# Computational notebook: antibody Fv mutants against a bacterial acylphosphatase

Target, acylphosphatase (bacterial): MKKHFKIKITGRVQGVWYRGSMQKKARQLGLSGFVRNETDGSVYAEAEGEEGKIKELVEWCRHGPELAKVEKVEVQEGAICEYMSFDILR

Starting template, heavy chain (H:) and light chain (L:), each numbered sequentially: VH: QVQLQESGAELMKPGASVKLSCKTSGYIFRDYILEWLKQRPGHGLEWVGEIFLKYNIIKYNEKFKGRATFTADTSSNMAYMQLSSLTTEDSAIYYCARTERGIFQGIAYWGQGTSVTVSS VL: DIVMTQSPSSLSVSAGEKVTLSCKSSQSISEYPEDFNYLAWYQQKPGQAPKLLIYGASIRQSGVPDRFTGSGSGTDFTLTISSVQAEDLAVYYCQNEYLLPVTFGAGTKLELK

The two are predicted to dock like this:
């Protein structure tokens, strides 16, 4: 069953390839959506697809790439938007 | 092949609104970010904002938020920018432009620019 | 907002000279460990729209002559024109692509003597 989740990642998560690493992981999981840096220093993402795969992505987000230091991951369900791929935005 | 054709020059009074258009061709309009930029003589380039239909994202530079409105018509490949409450500071050339998807590869395609002049 | 500071503001040179234009950002616009840099350079000739020259700080856009070279990382970036030609008369802008709003430097005007 397709789901949509909004994900906010807080910590030392910008400038450490978080967005690129998340795109790779999301695509491996067959998820669509996007990821971007926010001006408050956080990373924001939306992921759409199978709920189990989104949960795998969220679990990955708690650790992130090697140089990241993730402090908090906040997740909120949202409405389906029918995203077609997973992209990095700015 | 990628082309962005902008509407013609506008002469406006302070306090009025203007709606600029950008006709796109040679690519799938909804799949790419379309940028709007402002250039005043001697002031360089300023980002007004962008529209990305693929994700239903519209972002405005805070300096223009509340005055700038982006719309689009995918059936005609038209993007629009409406700018309200015009002042002489809004006299500029306005560009629509397209970036690449994903990896940041600059603003590769530009319209020819639309001159807006605001004077009493 | 990330402030992009360009220097010099203008430059007058003879054809064939090497020029180096500076662009500094108010914060790092790079990714590590891959050292990717979210910086683009544009050329704008009188009466024309800007033309993309370089992205990723150092990657030339297709069709851009080899005499244009970009370099730098972190907060300090340069555009080098190895042998200036008459058609290079323009204003050159750098641009941050790291965060919204994207921001441009004030430009460097290149003039030929």
């Amino acid at each position: 069953m397709k789901k949509h989740f909004k994900i906010k990642i807080t910590g030392r998560v910008q400038g450490v390839w978080y967005r690129g690493s998340m795109q790779k992981k999301a695509r491996q999981l067959g998820l669509s959506g996007f990821v971007r840096n926010e001006t408050d220093g956080s990373v924001y993402a939306e992921a759409e697809g199978e709920e189990g795969k989104i949960k795998e992505l969220v679990e990955w987000c708690r650790h992130g790439p090697e140089l990241a230091k993730v402090e908090k991951v906040e997740v909120q369900e949202g409405a389906i938007c029918e995203y077609m791929s997973f992209d990095i935005l700015r | 092949q990628v082309q962005l054709q902008e509407s013609g020059a506008e002469l406006m009074k302070p306090g009025a609104s203007v709606k600029l258009s950008c006709k796109t061709s040679g690519y799938i309009f909804r799949d790419y970010i379309l940028e709007w930029l402002k250039q005043r003589p001697g002031h360089g380039l300023e980002w007004v904002g962008e529209i990305f239909l693929k994700y239903n994202i519209i972002k405005y530079n805070e300096k223009f938020k509340g005055r700038a409105t982006f719309t689009a018509d995918t059936s005609s490949n038209m993007a629009y920018m409406q700018l309200s409450s015009l002042t002489t500071e809004d006299s500029a050339i306005y560009y629509c432009a397209r970036t690449e998807r994903g990896i940041f590869q600059g603003i590769a395609y530009w319209g020819q620019g639309t001159s807006v002049t605001v004077s009493s | 907002d990330i402030v992009m500071t360009q220097s010099p503001s203008s430059l007058s040179v003879s054809a064939g000279e090497k020029v180096t234009l500076s662009c500094k950002s108010s914060q790092s616009i790079s990714e590590y460990p891959e050292d990717f840099n979210y910086l683009a350079w544009y050329q704008q000739k009188p009466g024309q729209a800007p033309k993309l020259l370089i992205y990723g700080a150092s990657i030339r856009q297709s069709g851009v002559p080899d005499r244009f070279t970009g370099s730098g990382s972190g907060t300090d970036f340069t555009l080098t024109i190895s042998s200036v030609q008459a058609e290079d008369l323009a204003v050159y802008y750098c641009q941050n692509e790291y965060l919204l709003p994207v921001t441009f430097g004030a430009g460097t005007k290149l003039e030929l003597k």

Nothing here has been tested at the bench; the structures and every effect on binding are a model's predictions.

## 1. H:Ile33→Tyr, H:Tyr55→Arg, L:Leu100→Phe

Residues with a prefix belong to the binder; those without one belong to the target. This mutant carries three swaps. In the template, H:Ile33 in the first heavy loop only grazes Arg90, and L:Leu100 in the third light loop packs against Arg90. H:Tyr55 in the second heavy loop does much more: it packs across Gly33, Phe34, Tyr83, Asp87 and Leu89, and hydrogen-bonds to Asp87 and to the backbone of Gly33 and Ser85.

The mutant scores far below the template, which stays. The model finds no trustworthy placement for the complex, so new contacts cannot be read. Losing the tyrosine ring of H:55 is a plausible cost, but the three swaps are not separated.

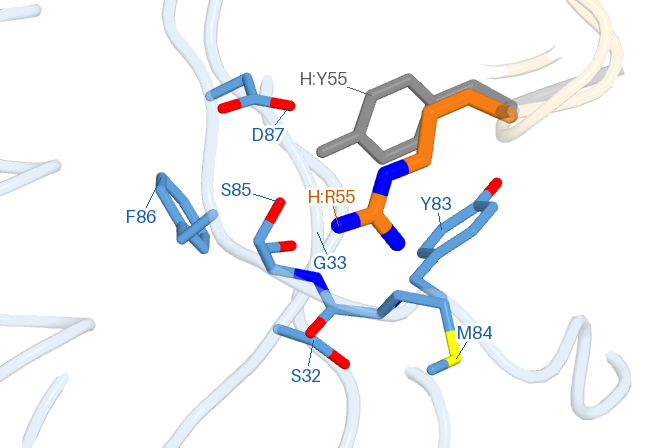
Close-up of H:Tyr55→Arg laid onto the earlier design's pose, with the old side chain gray, the new one orange and target residues, including Gly33, Tyr83, Ser85 and Asp87, in blue. The close-ups each come from a single predicted structure, whose polar contacts are dashed; some don't hold up in repeat predictions, and the text doesn't count them.

## 2. H:Asn56→His

H:Asn56 neighbors H:Tyr55 in the second heavy loop and has no lasting contact with the target. The swap puts an aromatic ring there.

Predicted affinity is essentially unchanged, and the template stays. H:His56 now packs against Cys81. One added contact of this kind probably contributes little by itself.

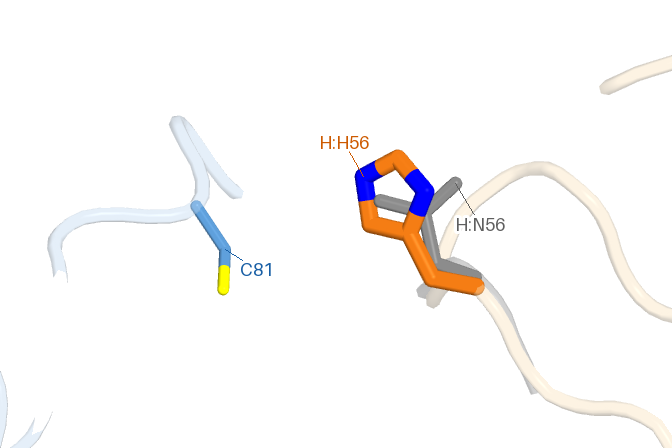
Close-up of H:Asn56→His with the target's Cys81.

## 3. L:Ser30→Thr

L:Ser30 sits in the first light loop and only brushes Gly15. Threonine keeps the hydroxyl and adds a methyl group.

The swap is predicted to leave binding about where it was, so the template is retained. L:Thr30 makes no lasting target contact. A small change at a position that hardly meets the target would be expected to matter little.

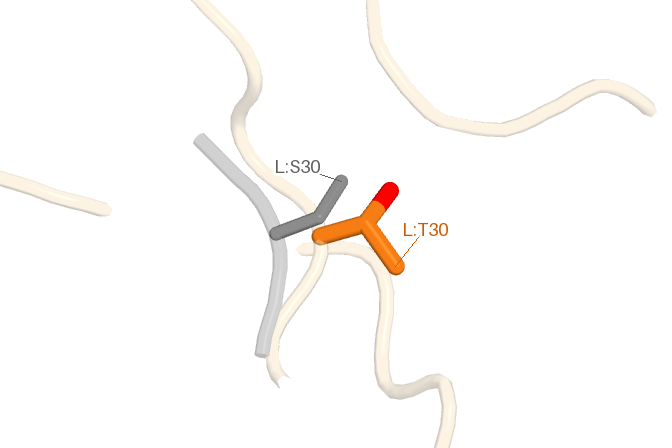
Close-up of L:Ser30→Thr, with no target residue close enough to be drawn.

## 4. H:Phe104→Arg

H:Phe104, in the third heavy loop, packs on Ile88 and Arg90. The swap replaces an aromatic ring with a long, positively charged side chain.

The mutant is predicted to impair binding, and the template stays. H:Arg104 has no lasting contact with the target, and L:Glu31 loses its hydrogen bond to the backbone of Val16. The likely reason is charge: a second arginine is poorly suited to a place beside Arg90.

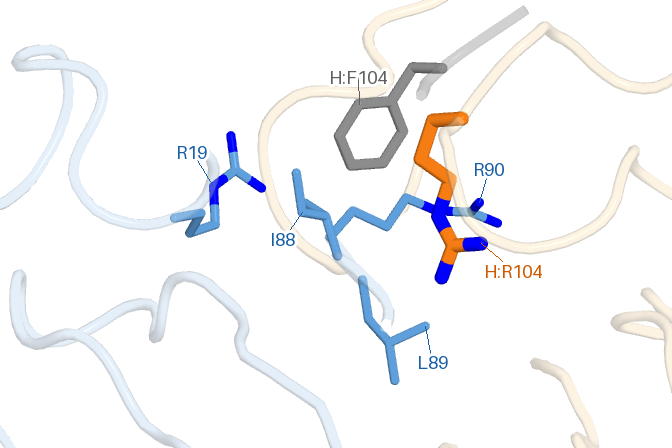
Close-up of H:Phe104→Arg with the target's Arg19, Ile88, Leu89 and Arg90.

## 5. H:Ile57→Val, L:Glu31→Asn, L:Glu97→Trp

H:Ile57 in the second heavy loop packs on Phe34, and L:Glu97 in the third light loop just reaches Arg90. L:Glu31 in the first light loop is busier: it forms a salt bridge with Arg19, hydrogen-bonds to the backbone of Val16 and Trp17, and packs on Gly15 and Trp17.

Together the swaps bring a large predicted loss, and the template is unchanged. The modelled pose is too uncertain to show what replaces the old contacts. Asparagine has no charge to pair with Arg19, which may contribute, though no mutant isolates it.

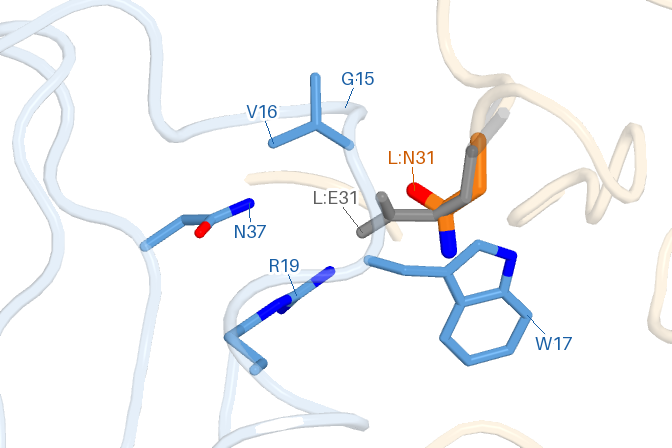
Close-up of L:Glu31→Asn laid onto the earlier design's pose, with the target's Gly15, Val16, Trp17, Arg19 and Asn37.

## 6. L:Glu34→Trp

L:Glu34, also in the first light loop, packs against Trp17. The swap trades a charged side chain for the largest aromatic one.

The mutant is predicted to destabilize the complex strongly, so the template stays. L:Trp34 still packs on Trp17, so the contacts themselves do not explain the drop. Tryptophan's bulk may be too much for this spot.

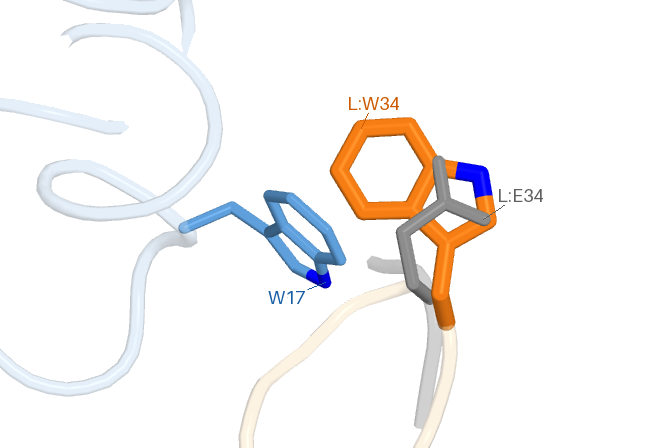
Close-up of L:Glu34→Trp with the target's Trp17.

## 7. H:Lys54→Leu, H:Gln105→Asn, L:Phe36→Ile

H:Lys54 in the second heavy loop forms a salt bridge with Asp87 and a hydrogen bond to Ser85. H:Gln105 in the third heavy loop has no lasting target contact. L:Phe36 in the first light loop packs on Trp17.

Predicted affinity is higher, and all three swaps enter the template. H:Leu54 merely grazes Tyr83 and Asp87, H:Asn105 remains without a lasting contact, and L:Ile36 still packs on Trp17. Elsewhere, L:Glu31 gains a hydrogen bond to the backbone of Gly15, while H:Phe104 no longer packs on Ile88. The contacts do not account clearly for the gain, and no single swap can be credited.

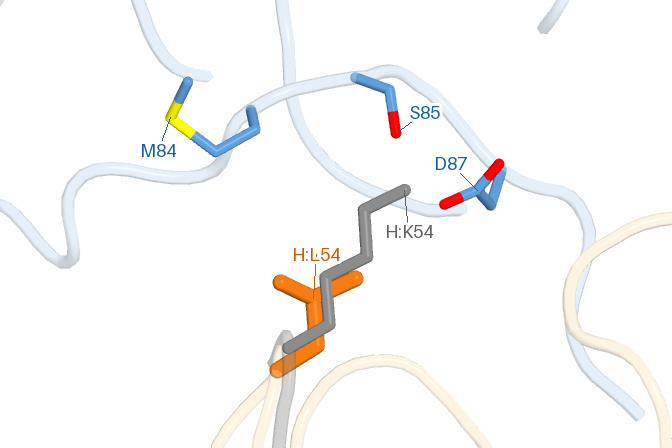
Close-up of H:Lys54→Leu with the target's Met84, Ser85 and Asp87.

## 8. L:Tyr98→Arg

L:Tyr98, in the third light loop, hydrogen-bonds to the backbone of Gly15. Arginine is longer and positively charged.

The result is a large predicted loss, and the template holds. L:Arg98 has only slight contact with Gln14, Gly15 and Arg90, and the hydrogen bond is gone. Repulsion from the target's own arginine is a likely contributor.

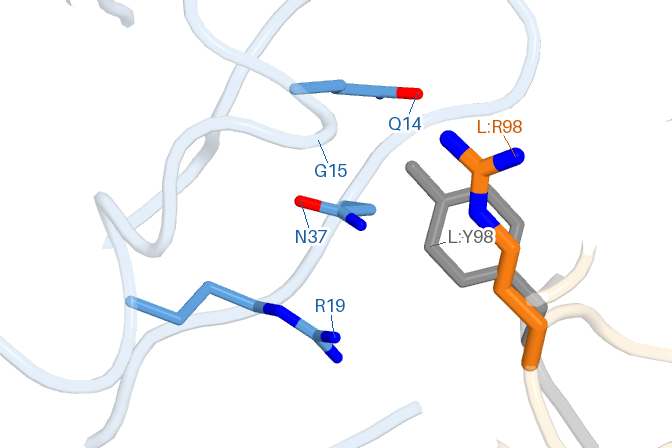
Close-up of L:Tyr98→Arg with the target's Gln14, Gly15, Arg19 and Asn37.

## 9. H:Asn56→His, L:Glu31→Asp, L:Tyr32→Leu

H:Asn56 again has no lasting contact. L:Glu31 bridges to Arg19, packs on Gly15 and Trp17, and hydrogen-bonds to the backbone of both. Its neighbor L:Tyr32 pairs with Gly15 backbone to backbone.

This mutant scores above the template and replaces it, with all three swaps carried forward. H:His56 packs on Cys81. L:Asp31 keeps its predecessor's contacts and adds a hydrogen bond to the backbone of Val16, while L:Leu32 keeps the backbone pairing. Aspartate retains the negative charge facing Arg19, which probably helps preserve this region, but the gain belongs to the set.

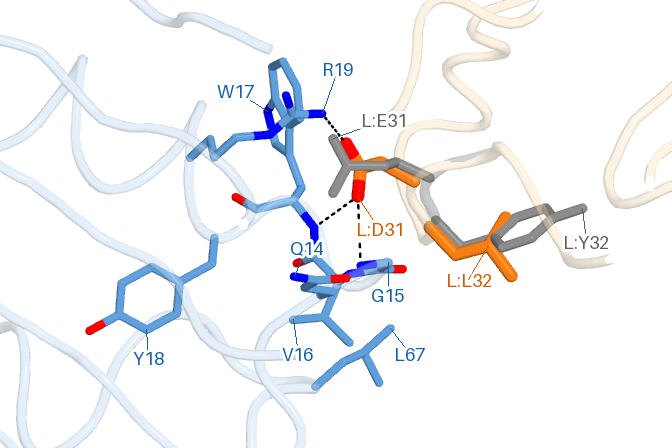
Close-up of L:Glu31→Asp and L:Tyr32→Leu with the target's Gly15, Val16, Trp17 and Arg19, among others.

## 10. H:Gly102→Phe, H:Phe104→Tyr, L:Val102→Trp

In the third heavy loop, H:Gly102 lightly touches Asp87 and Ile88, and H:Phe104 packs on Ile88, Leu89 and Arg90. L:Val102, in the third light loop, packs on Arg90.

The trio is predicted to impair binding severely, and the template stays. Neither H:Phe102 nor H:Tyr104 keeps a lasting contact, though L:Trp102 still packs on Arg90. H:Thr99 and H:Ile103 now pack there too, and L:Glu97 forms a salt bridge with it. In exchange, H:Glu50 loses its salt bridge with Arg90, L:Leu100 its packing there, and H:Tyr55 its hydrogen bond to the backbone of Ser85. The added bulk may force this rearrangement; which swap matters most is unknown.

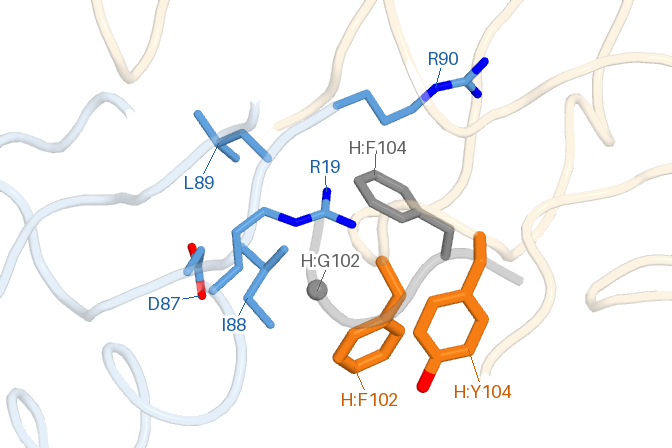
Close-up of H:Phe104→Tyr and H:Gly102→Phe with the target's Asp87, Ile88, Leu89 and Arg90, among others.

## 11. H:Arg101→Asn, L:Leu32→Gly, L:Leu100→Gly

H:Arg101 in the third heavy loop packs on Asp87. L:Leu32 holds the backbone pairing with Gly15, and L:Leu100 packs on Arg90.

Predicted affinity is lower, so the template is kept. H:Asn101 has no lasting contact; L:Gly32 only skims Gly15, Val16 and Trp17; L:Gly100 only skims Thr39 and Arg90. L:Asp31 shifts to backbone pairing with Val16 and Trp17, losing its contacts with Gly15. H:Lys59 gains a hydrogen bond to the backbone of Arg90, and H:Tyr55 loses the one to the backbone of Ser85. Removing side chains probably costs packing, but the shares of the three swaps are unresolved.

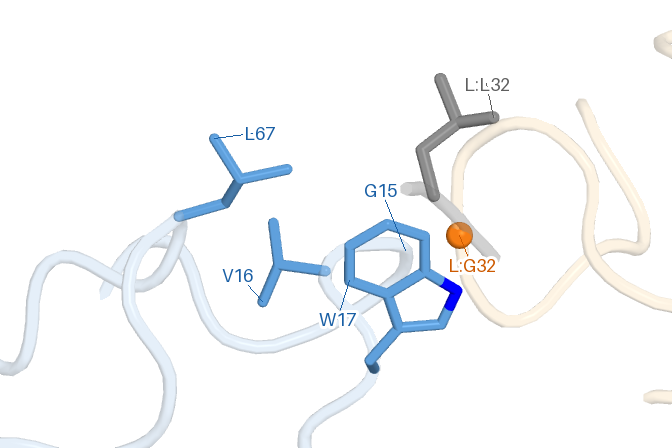
Close-up of L:Leu32→Gly with the target's Gly15, Val16, Trp17 and Leu67.

## 12. H:Phe52→Ser, L:Leu32→Phe, L:Tyr98→Val

H:Phe52 in the second heavy loop packs on Leu89. L:Leu32 pairs with the backbone of Gly15, and L:Tyr98 hydrogen-bonds to that same backbone.

The combination scores level with the template, which stays. H:Ser52 has no lasting contact, L:Phe32 keeps the backbone pairing, and L:Val98 only grazes Arg19 and Asn37. H:Tyr55 also loses its hydrogen bond to the backbone of Ser85. The contacts do not explain why these losses carry no net predicted cost; opposing effects may cancel.

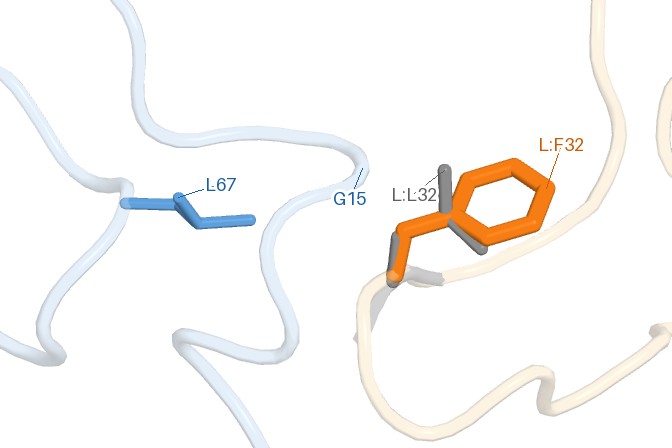
Close-up of L:Leu32→Phe with the target's Gly15 and Leu67.

## 13. L:Glu34→Tyr

L:Glu34 still packs on Trp17 in the current template. This swap again introduces an aromatic side chain, one smaller than tryptophan.

The mutant is predicted to improve binding and becomes the template. L:Tyr34 packs on Trp17, H:Leu54 now packs on Met84, and H:Tyr55 no longer packs on Leu89. An aromatic ring is likely a better partner for Trp17 than a charged glutamate, provided it fits.

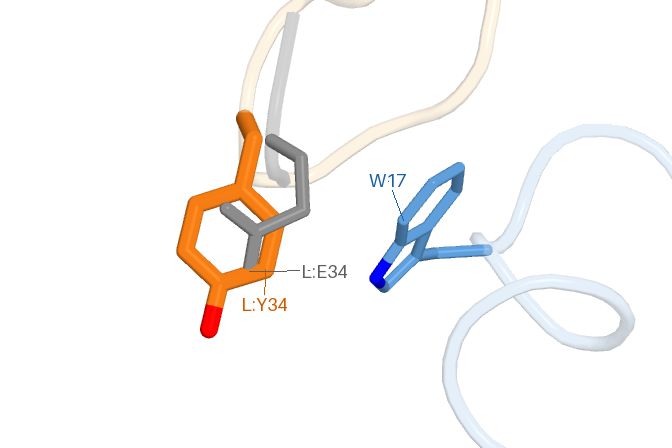
Close-up of L:Glu34→Tyr with the target's Trp17.

## 14. H:Glu35→Asp, L:Tyr98→Gln, L:Leu99→Tyr

H:Glu35 in the first heavy loop forms a salt bridge with Arg90. L:Tyr98 hydrogen-bonds to the backbone of Gly15, and L:Leu99 beside it packs on Asn37 and Glu38.

No real shift in predicted affinity follows, and the template stays. H:Asp35 keeps the salt bridge, consistent with its retained charge. L:Gln98 makes only slight contacts, and L:Tyr99 packs on Gln14 and Asn37. H:Glu50 gains a salt bridge with Arg36, while H:Leu54 leaves Met84 and L:Tyr38 loses its hydrogen bond to Arg19.

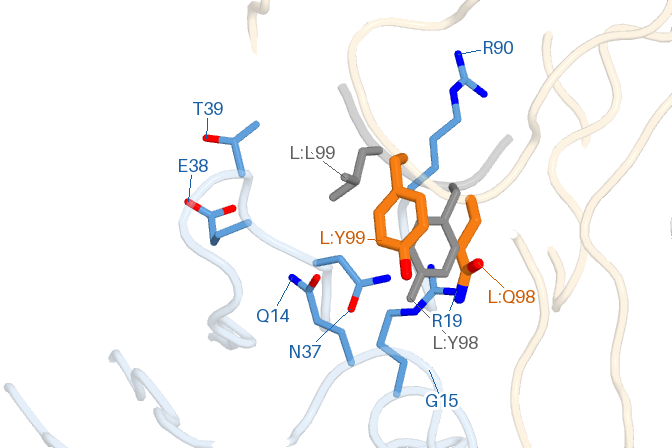
Close-up of L:Leu99→Tyr and L:Tyr98→Gln with the target's Gln14, Gly15, Asn37 and Glu38, among others.

## 15. H:Arg101→Lys, L:Leu99→Pro, L:Leu100→Ile

H:Arg101 forms a salt bridge with Asp87. L:Leu99 packs on Asn37 and Glu38, and L:Leu100 packs on Arg90.

The mutant falls far below the template in predicted affinity and is not carried forward. Its pose is too unsure for any new contact to be trusted. Proline restricts the backbone and may disturb the third light loop, but this remains a guess with three swaps together.

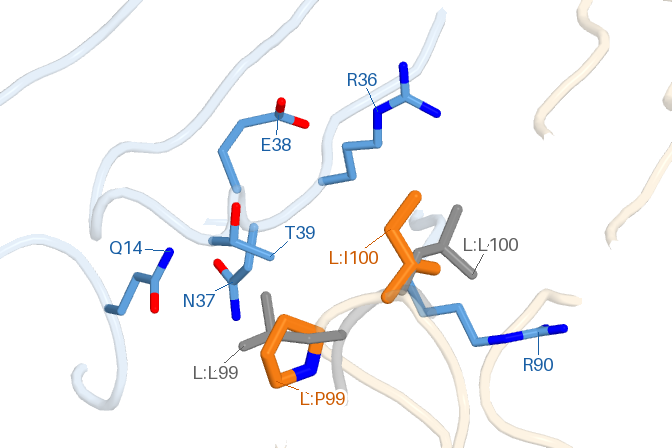
Close-up of L:Leu99→Pro and L:Leu100→Ile laid onto the earlier design's pose, with the target's Asn37, Glu38, Thr39 and Arg90, among others.

## 16. H:Gly106→Glu

H:Gly106, late in the third heavy loop, has no lasting contact with the target. The swap adds a negatively charged side chain.

A predicted gain follows, and the mutant becomes the template. H:Glu106 itself still makes no lasting contact. Its neighbor H:Asn105, however, now hydrogen-bonds to the backbone of Ile88 and Arg90, and H:Glu50 forms a salt bridge with Arg36; L:Val102 stops packing on Arg90. The benefit therefore looks indirect, perhaps through a changed loop.

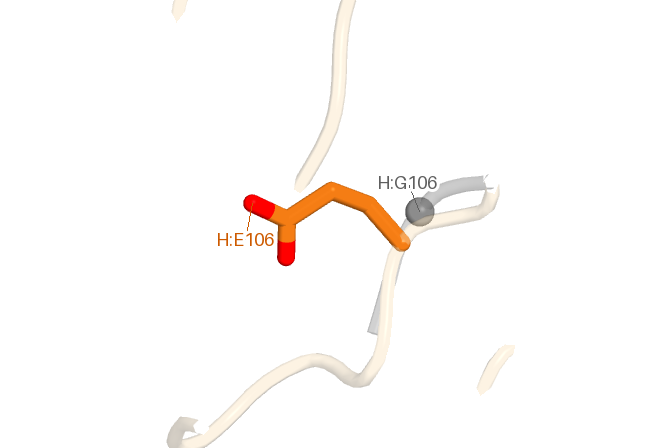
Close-up of H:Gly106→Glu, with no target residue close enough to be drawn.

## 17. H:Arg101→Lys, H:Asn105→Thr, L:Tyr98→Asp

H:Arg101 forms a salt bridge with Asp87. H:Asn105 packs on Arg90 and hydrogen-bonds to the backbone of Ile88 and Arg90. L:Tyr98 hydrogen-bonds to the backbone of Gly15.

The swaps are predicted to destabilize the complex, and the template stays. H:Lys101 has no lasting contact. H:Thr105 still packs on Arg90 and hydrogen-bonds to it, partly through its own backbone, but loses Ile88. L:Asp98 gains a salt bridge with Arg19 and a hydrogen bond to Asn37. H:Ile103 now packs on Ile88, and H:Glu50 loses its salt bridge with Arg36. The new charge pairing apparently does not repay the losses, whose shares are unknown.

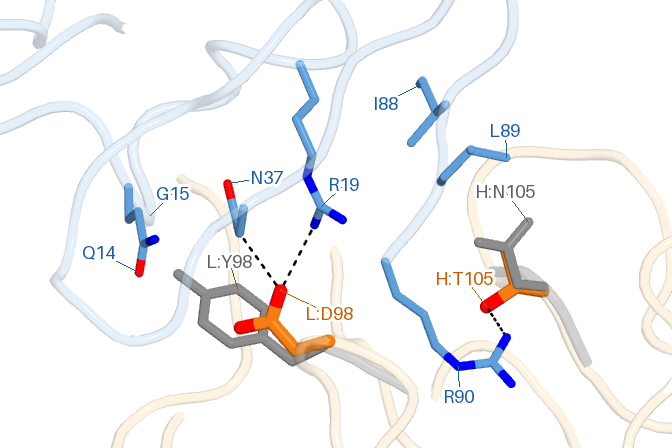
Close-up of L:Tyr98→Asp and H:Asn105→Thr with the target's Arg19, Asn37, Ile88 and Arg90, among others.

## Final design

The best design is the mutant from trial 16, predicted to bind far better than the start. It carries H:Lys54→Leu, H:Asn56→His, H:Gln105→Asn, H:Gly106→Glu, L:Glu31→Asp, L:Tyr32→Leu, L:Glu34→Tyr and L:Phe36→Ile.

Final design, heavy and light chains: VH: QVQLQESGAELMKPGASVKLSCKTSGYIFRDYILEWLKQRPGHGLEWVGEIFLLYHIIKYNEKFKGRATFTADTSSNMAYMQLSSLTTEDSAIYYCARTERGIFNEIAYWGQGTSVTVSS VL: DIVMTQSPSSLSVSAGEKVTLSCKSSQSISDLPYDINYLAWYQQKPGQAPKLLIYGASIRQSGVPDRFTGSGSGTDFTLTISSVQAEDLAVYYCQNEYLLPVTFGAGTKLELK

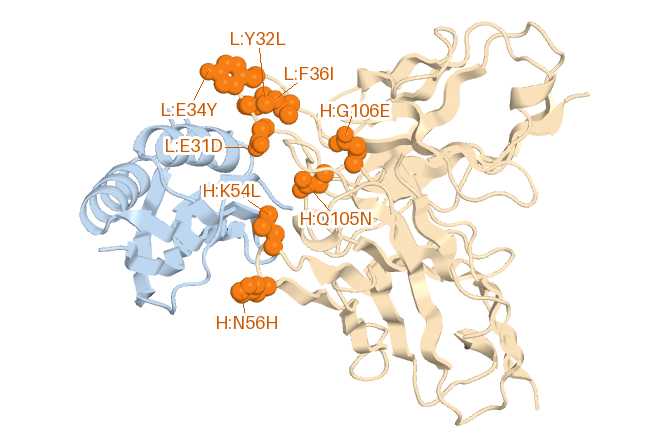
The whole final complex, with the target pale blue, the binder pale orange and the side chains that differ from the start shown as orange spheres.

## What this target wants from a binder

The predictions favor acidic side chains facing the target's arginines. H:Glu35 and H:Glu50 meet Arg90, H:Glu50 also meets Arg36, and L:Asp31 meets Arg19. Aspartate is accepted at L:31 and, within a neutral combination, at H:35. Added positive charge is best avoided here: arginine at H:104 or L:98 lowers predicted affinity on its own.

Trp17 favors a fitted aromatic partner. Tyrosine at L:34 helps by itself, whereas tryptophan there, tried on an earlier template, is strongly unfavorable. Isoleucine at L:36 also packs on Trp17 and belongs to a favorable set.

H:Tyr55 spans much of the target surface and is worth keeping, though its only replacement came with other swaps. H:Arg101 pairs with Asp87; asparagine and lysine there appear only in losing combinations. L:Leu100 packs on Arg90, and its replacements by phenylalanine, glycine and isoleucine also lose, always in company.

Some positions look more forgiving. L:32 pairs through its backbone, so leucine or phenylalanine can serve, while glycine loses the pairing. L:Tyr98 contacts Gly15, yet valine and glutamine occur in neutral combinations. The salt bridge from H:Lys54 is evidently not essential, since a set that removes it improves the prediction.

Finally, a residue need not touch the target to matter: H:Glu106 is favored while its neighbor H:Asn105 gains the contacts. Bulky swaps in the third loops, or proline at L:99, deserve caution, although their individual effects remain unresolved.